Client: The target is the ubiquitin-like BIL-type domain of BilA, a bacterial ISG15-like protein from Collimonas sp.

Target sequence: IRATVHYLDKTETRDFAPGARIRAVKAHAVDVFHIPPKDAGEHVLQLCNSLERPASDTPLHTLADHNTCAVCFDLVPEKRIEG

Starting minibinder: NNNLADDNLEAIDDDPLFAMFDRVFAKYGEKEGMKVVKRELRRIAGGSERAMNFMTVLFWEWLEERGYKISSKEAADFMLSQ

Modelled complex:
């Protein structure tokens, strides 16, 4: 499954096993975007062009387009502090 | 051709890690379990700082999924493993 993550003006794409979960994608994104691990919990992966935020234990194959075998995320602030 | 992205991160599977986290916390409890997990992740990372940080983020996700709360001091101590 090809997962693309957008963060600010940056984009990273890499392949994941179909059973890999959103948390693995988030962990890779945090690393490649140089986000301090302490701030990782303040960010969430959101589906591109959507407000949907799938649970971190969601397997990628349930989200990917069956035709393209790809999924797109935005890494965004969770904004839980103010609700 | 992404050598940074291809370090040891490709070999890291979150399912075996979560199973190890469950086993360690069941055996040692929360406080000692944190120390044991840190030691085991450092061993698995094999000196790779990027692999260690990656698995640490996965551990934070596991803690939240299980409902564990960690103090700022415990998080800081965990992050100091270089």
């Amino acid at each position: 499954i090809r997962a693309t993550v957008h963060y600010l003006d940056k984009t990273e794409t890499r392949d994941f096993a179909p059973g890999a979960r959103i948390r693995a994608v988030k962990a890779h994104a945090v690393d490649v975007f140089h986000i301090p691990p302490k701030d990782a919990g303040e960010h969430v992966l959101q589906l591109c062009n959507s407000l949907e935020r799938p649970a971190s234990d969601t397997p990628l194959h349930t989200l990917a387009d069956h035709n393209t075998c790809a999924v797109c995320f935005d890494l965004v602030p969770e904004k839980r502090i103010e609700g | 051709n992404n050598n940074l992205a291809d370090d040891n991160l490709e070999a890291i599977d979150d399912d075996p890690l979560f199973a190890m986290f469950d086993r360690v916390f069941a055996k040692y409890g929360e406080k000692e379990g944190m120390k044991v997990v840190k030691r085991e992740l450092r061993r698995i990372a094999g000196g790779s700082e990027r692999a260690m940080n990656f698995m640490t983020v996965l551990f934070w996700e596991w803690l939240e999924e299980r409902g564990y709360k960690i103090s700022s001091k415990e998080a800081a101590d965990f992050m100091l493993s270089q």

Consultant: Every structure and outcome here is a computed prediction, not a measurement.

Client: The first round gives the binder aspartate in place of Glu10 and valine in place of Ile70. How well does it bind afterwards?

Consultant: Both original residues lie in loops, without steady target contact. It is predicted to bind about as well as before. Asp10 forms a salt bridge with target Arg14, Val70 stays out of contact, and binder Ala75 meets target Lys38. With no net benefit, the starting design remains the parent, the design we build on.

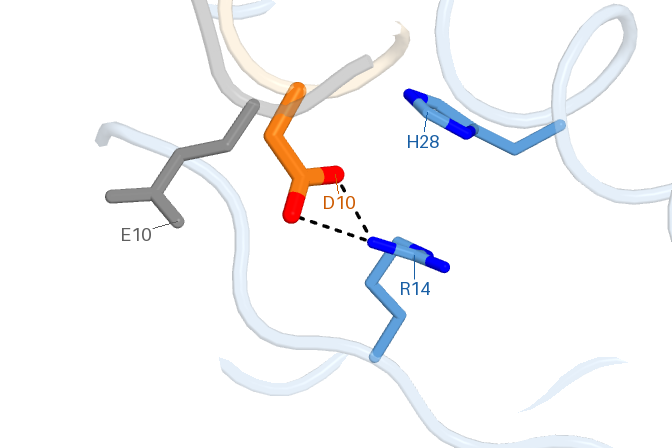
Aspartate in place of binder Glu10 near target Arg14 and His28, with the old side chain gray, the new one orange and target residues blue. The close-ups each come from a single predicted structure, whose polar contacts are dashed; the text goes by what most predictions agree on, which may be fewer bonds.

Client: Is glutamate in place of binder Ala5 a gain or a loss?

Consultant: Ala5 is a loop residue with no lasting partner on the target. The prediction is seemingly a wash, so the parent stays. The variant's placement is too uncertain to say what the glutamate touches.

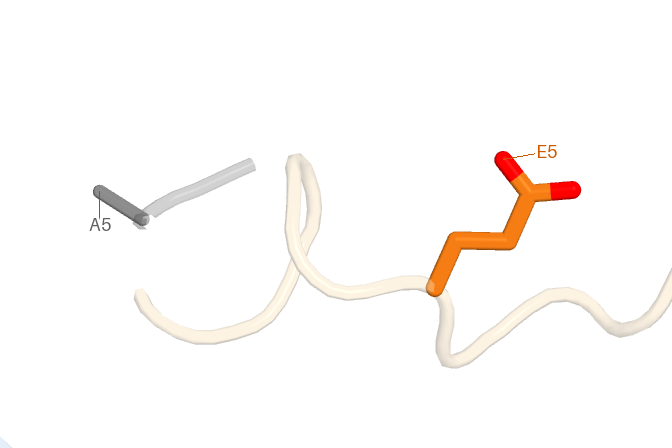
Glutamate in place of binder Ala5, with the old binder laid onto the new pose and no target residue near enough to draw.

Client: Do aspartate in place of Glu10 and alanine in place of Pro16 make a better or a worse binder?

Consultant: Neither Glu10 nor Pro16, in the first helix, steadily touches the target. A much better binder is predicted, and it becomes the parent. Asp10 pairs with target Arg14 and hydrogen-bonds to target His28, while binder Trp60 hydrogen-bonds to the backbone of target Pro37. The shorter acid may position its charge better, and alanine may steady the helix, but this round cannot divide the credit.

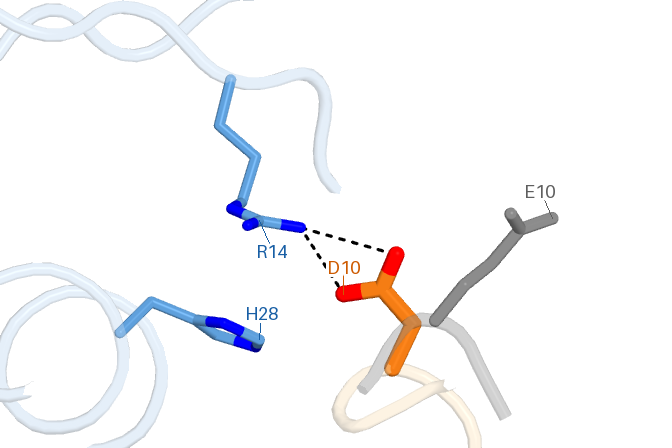
Aspartate in place of binder Glu10, beside target Arg14 and His28.

Client: Does tyrosine in place of binder Phe18 leave the target more firmly bound?

Consultant: Phe18, in the first helix, rests against target Arg23. Yes, far more firmly in the prediction, and Tyr18 is carried forward. Its ring still lies against Arg23. Binder Trp60 trades its hydrogen bond for contact with target Gly41, and binder Lys73 meets target Lys38 and pairs with target Asp39. The added hydroxyl may suit the arginine's polar surroundings, though no new bond at that position explains the gain.

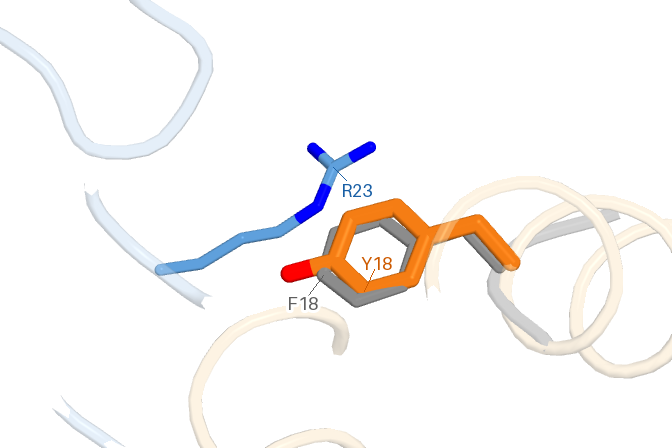
Tyrosine in place of binder Phe18, beside target Arg23.

Client: Predict how phenylalanine in place of binder Tyr18, with valine in place of Ile70, affects complex formation.

Consultant: Tyr18 leans on target Arg23, while Ile70 has no regular partner. Complex formation is predicted to be strongly disfavoured. Phe18 keeps the arginine contact and Val70 makes none. Binder Trp60 shifts from target Gly41 to Pro37, Lys38 and Ala40. Losing the hydroxyl probably contributes, given the previous round, but valine may too.

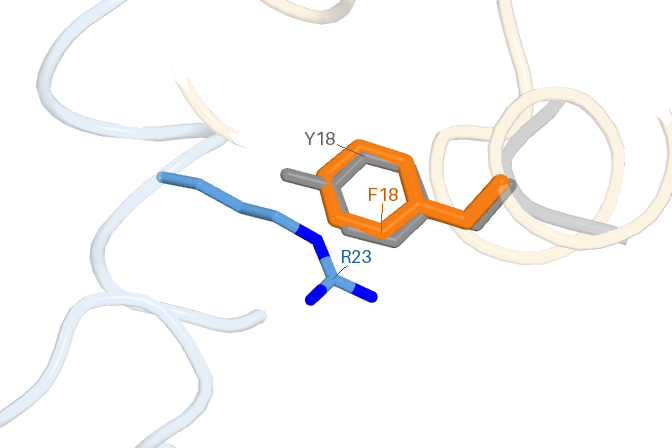
Phenylalanine in place of binder Tyr18, beside target Arg23.

Client: Is a binder with histidine in place of Asp6 and phenylalanine in place of Tyr18 worth pursuing?

Consultant: Loop residue Asp6 pairs with target Arg14 in the starting design, but has no steady contact in the parent; Tyr18 touches target Arg23. No, predicted binding is far worse. His6 finds no partner, Phe18 stays against Arg23, and binder Trp60 and Lys73 again lose their packing with target Gly41 and Lys38. The missing hydroxyl is the shared suspect.

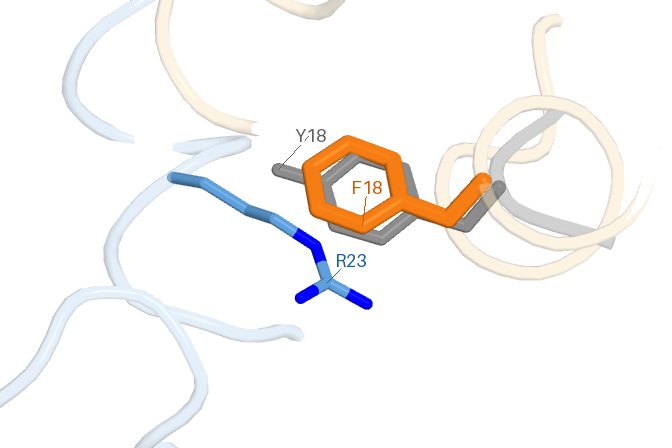
Phenylalanine in place of binder Tyr18, with target Arg23 drawn.

Client: With glutamate in place of Asp15 and serine in place of Lys73, how well does the binder bind?

Consultant: Asp15, in the first helix, bridges target Arg21 and Arg23. Lys73, in the fourth, lies against target Lys38 and pairs with target Asp39 and Glu42. Expect it to bind much less well. No reliable pose emerges, so I can only infer that serine forfeits the charge pairing, that glutamate's extra length fits poorly, or both.

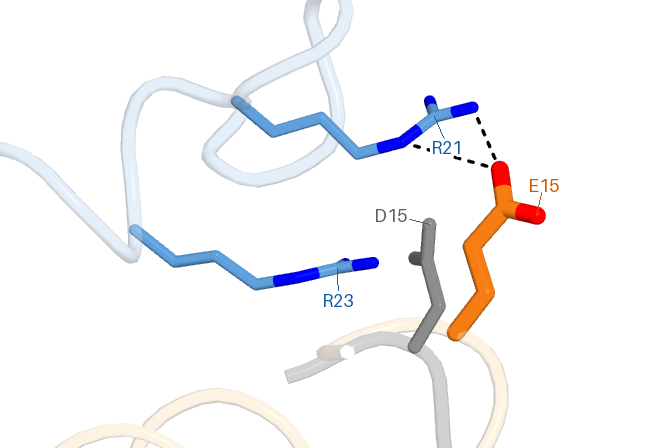
Glutamate in place of binder Asp15, near target Arg21 and Arg23.

Client: Take aspartate in place of binder Tyr18 and glutamine in place of Lys73. Gain or loss?

Consultant: The tyrosine covers target Arg23, and the lysine engages target Lys38, Asp39 and Glu42. Seemingly a large loss in computed binding. Asp18 forms a salt bridge with Arg23, while Gln73 holds on to nothing. A new charge pair apparently cannot make up for removing both the ring and the lysine.

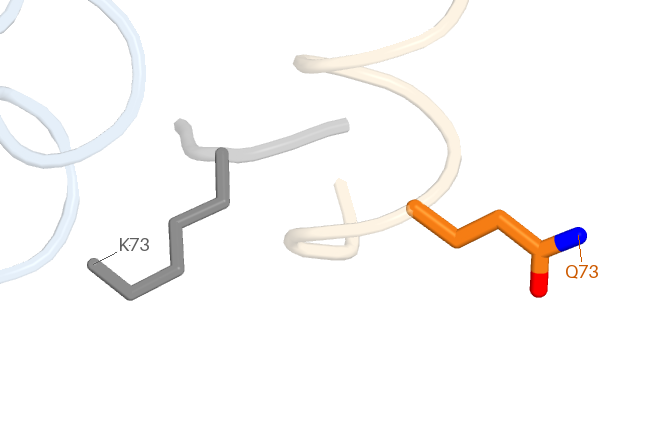
Glutamine in place of binder Lys73, with the old binder overlaid on the new pose and no target residue within drawing range.

Client: Is the binder better or worse with serine in place of Asp10 and methionine in place of Phe54?

Consultant: Asp10 pairs with target Arg14, and Phe54, in the third helix, sits against target Ala27 and His28. A far worse binder, by prediction. Ser10 keeps only a hydrogen bond to Arg14. Met54 retains the ring's partners and also reaches target Asp31, which binder Leu9 leaves. Losing the negative charge is a plausible cost, though methionine's flexibility could matter too.

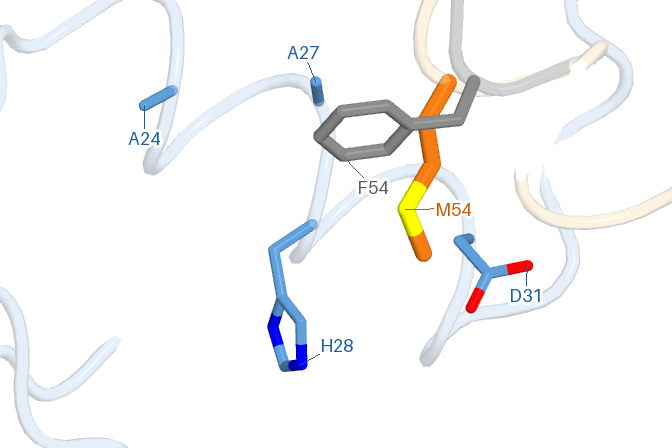
Methionine in place of binder Phe54, among target Ala24, Ala27, His28 and Asp31.

Client: Is the target held more firmly with tyrosine in place of binder Ala76?

Consultant: Ala76, in the fourth helix, nestles against target Pro37 and Lys38. No, less firmly, as modelled. Tyr76 touches the same pair, but binder Val57 moves from target Pro37 and Ala40 toward Val30, and binder Ser72 loses its hydrogen bond to the backbone of target Lys38. The bulky ring probably disturbs a close fit.

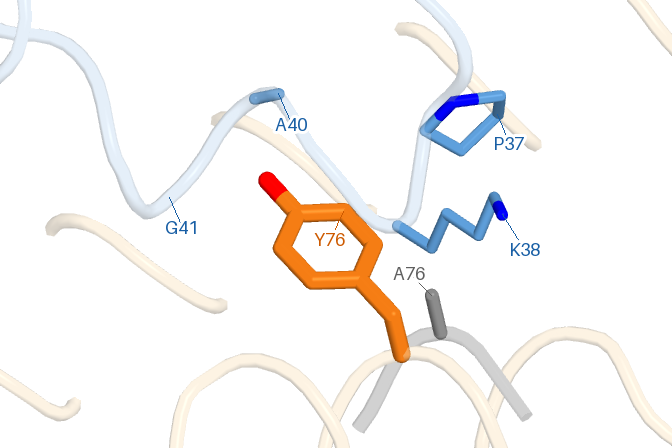
Tyrosine in place of binder Ala76, near target Pro37, Lys38, Ala40 and Gly41.

Client: What happens to complex formation with leucine in place of binder Asn53 and arginine in place of Phe54?

Consultant: In the third helix, Asn53 touches target Pro37, and Phe54 touches target Ala27 and His28. The complex is predicted to be heavily disfavoured. Both replacements keep those contacts, but Arg54 brings a positive charge close to target Arg14. Repulsion is a reasonable explanation, although the leucine's share is unknown.

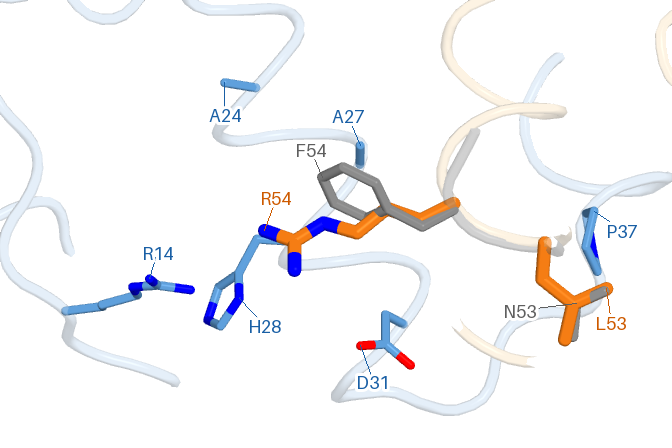
Arginine in place of binder Phe54 and leucine in place of Asn53, with target Arg14, Ala24, Ala27, His28, Asp31 and Pro37.

Client: Is valine in place of binder Ile70 worth pursuing alone?

Consultant: Ile70 makes no sustained target contact from its loop. No, the variant is computed to bind far worse. Val70 makes none either, yet binder Asp10 loses target Arg14, binder Arg50 approaches that like charge, and binder Trp60 leaves target Gly41. Local contacts don't explain this; isoleucine may support the binder's own shape. Valine might therefore have masked a benefit from Asp10 in the first round.

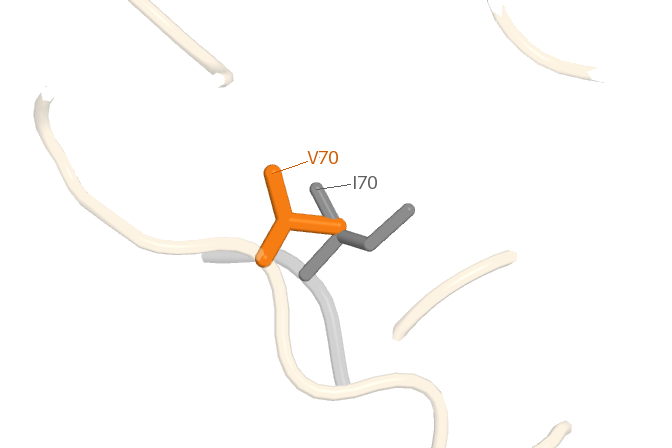
Valine in place of binder Ile70, with no target residue close enough to show.

Client: After leucine in place of Tyr18 and tyrosine in place of Asn53, how well does the binder bind?

Consultant: The original residues contact target Arg23 and Pro37, respectively. Probably much less well, the prediction says. The pose is too doubtful to read contacts from. Leucine lacks a flat aromatic face for the arginine, and tyrosine may crowd the proline; either could be responsible.

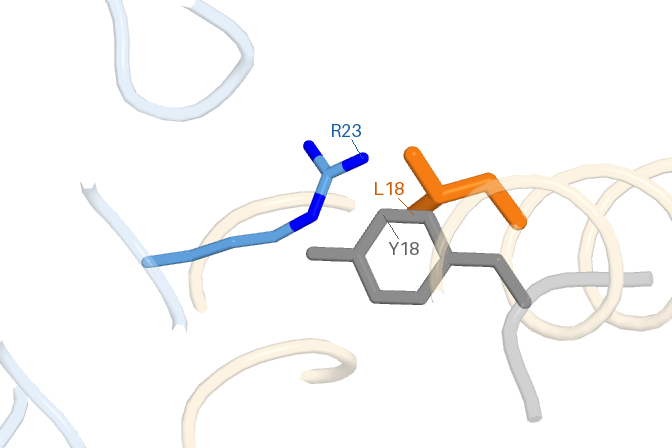
Leucine in place of binder Tyr18, near target Arg23.

Client: Do asparagine in place of binder Asp10 and glutamine in place of Leu58 amount to a gain or a loss?

Consultant: Asp10 pairs with target Arg14, while Leu58, in the third helix, presses against target Arg23 and Ala27. Seemingly a heavy loss in predicted binding, with no dependable arrangement of the complex. One substitution removes a charge and the other makes a hydrophobic contact polar, so both are plausible causes.

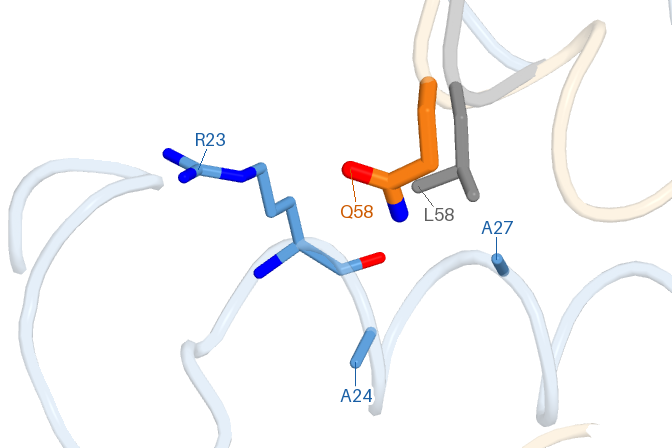
Glutamine in place of binder Leu58, near target Arg23, Ala24 and Ala27.

Client: Do tryptophan in place of Tyr18 and glutamine in place of Glu61 give a better or a worse binder?

Consultant: Tyr18 meets target Arg23; Glu61, in the third helix, lies along target Lys26 and forms a salt bridge with it. A much worse binder is expected. Where it sits is unresolved, but the larger ring may not fit, and neutral glutamine cannot preserve the salt bridge.

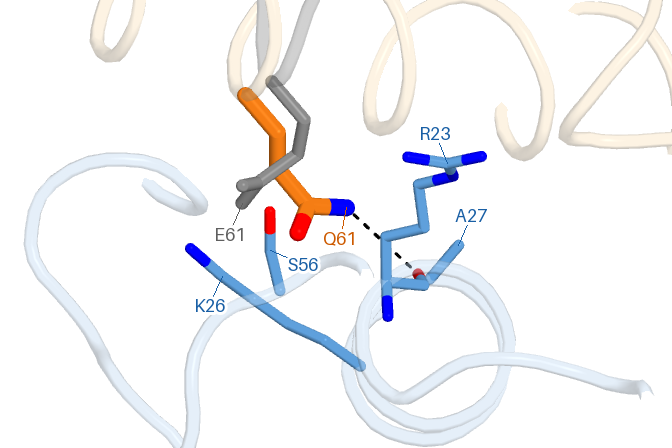
Glutamine in place of binder Glu61, near target Arg23, Lys26, Ala27 and Ser56.

Client: Would threonine in place of binder Asp10 and lysine in place of Leu58 hold the target more firmly?

Consultant: Asp10 again starts paired with target Arg14, and Leu58 against target Arg23 and Ala27. No, far less firmly in the model, and the new contacts cannot be trusted. Threonine gives up the negative charge, while lysine would put a positive one beside Arg23. Either may be costly.

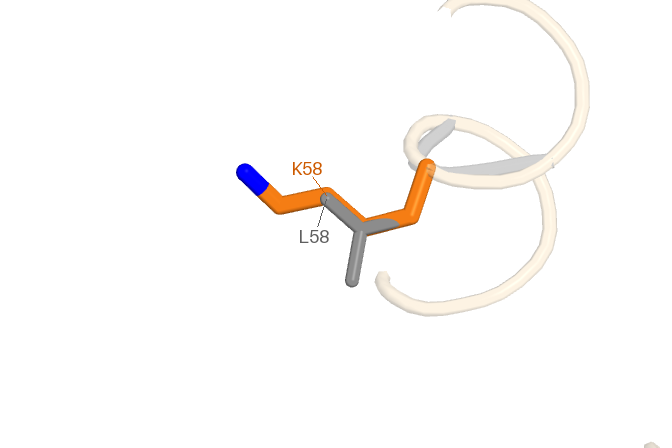
Lysine in place of binder Leu58 near target Arg23, Ala24 and Ala27, with the old binder laid onto the new pose.

Client: Predict the effect on complex formation of leucine in place of binder Phe54 and histidine in place of Trp60.

Consultant: Phe54 contacts target Ala27 and His28, and Trp60, on the same helix, contacts target Gly41. Complex formation is predicted to be favoured, and both substitutions enter the parent. Leu54 keeps the same partners, while His60 only grazes Gly41. Binder Lys73 gains a hydrogen bond from its backbone to that of target Lys38, but loses its bridge to target Asp39. Smaller side chains may let the helix settle better, though neither is tested alone. The same Lys73 changes accompany the Arg54 variant, so they cannot explain the gain by themselves.

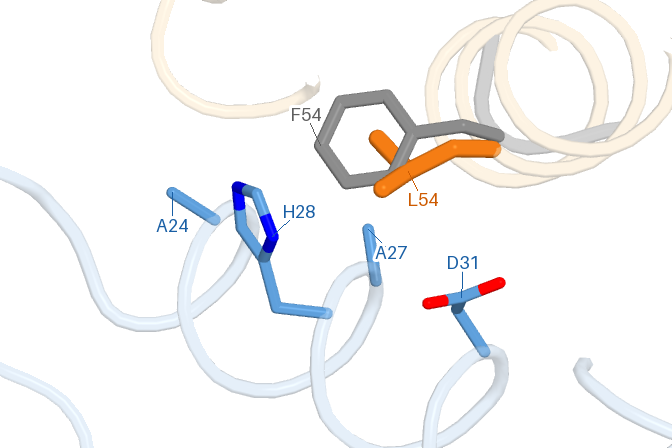
Leucine in place of binder Phe54, among target Ala24, Ala27, His28 and Asp31.

Client: Is a binder with glutamine in place of Glu65 and glutamate in place of Asp77 worth pursuing?

Consultant: Glu65, in the third helix, hydrogen-bonds to target Ser56 near the like-charged target Asp57. Asp77, in the fourth, has no steady partner. Not for binding, which is predicted to be about unchanged, so the parent stays. Gln65 hydrogen-bonds to Asp57 instead, and Glu77 remains unengaged. Relief from repulsion may be offset by losing the Ser56 bond.

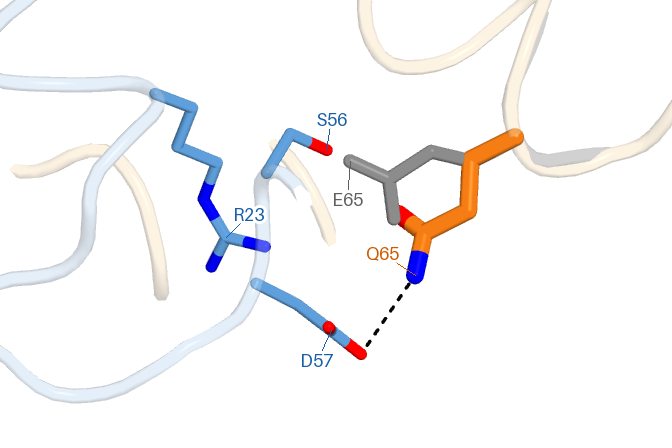
Glutamine in place of binder Glu65, near target Arg23, Ser56 and Asp57.

Client: Which design comes out best overall?

Consultant: The one carrying Asp10, Ala16, Tyr18, Leu54 and His60. It is predicted to bind far better than the start, with a confidently modelled interface.

Its sequence is: NNNLADDNLDAIDDDALYAMFDRVFAKYGEKEGMKVVKRELRRIAGGSERAMNLMTVLFHEWLEERGYKISSKEAADFMLSQ

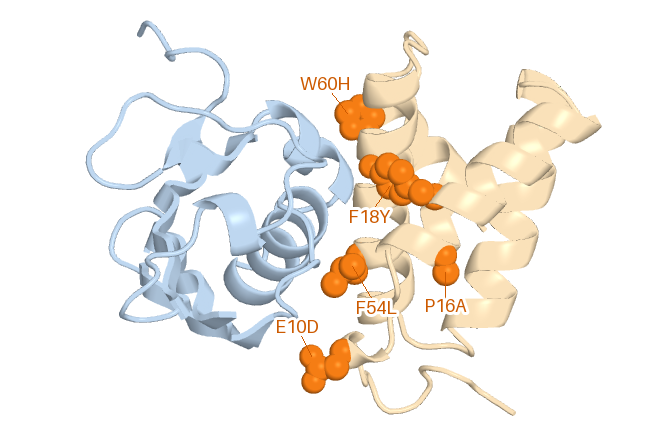
The whole final complex, with the target pale blue, the binder pale orange and side chains that differ from the start as orange spheres.

Client: What does this target want from a binder?

Consultant: The predictions favour acids facing its positive residues: binder Asp10 at target Arg14, binder Asp14 and Asp15 around target Arg23, with Asp15 also reaching Arg21, and binder Glu61 at target Lys26. The clearest single gain is tyrosine over phenylalanine at binder position 18, against target Arg23.

They also favour moderately sized hydrophobic side chains, with binder Leu54, Val57 and Leu58 surrounding target Ala27. Near target Pro37 and Lys38, they favour a close fit, with a small binder Ala76 and hydrogen bonds from binder Ser72 and Lys73 to the target's backbone. Keep binder Ile70 although it makes no steady contact, along with Ala16 and His60, whose separate contributions are unknown.

In the binder, the predictions argue against a bulky ring at position 76. More tentatively, because those substitutions come in pairs, they also argue against positive charge at 54 or 58, a polar residue at 58, and neutralising the acids at 10 or 61.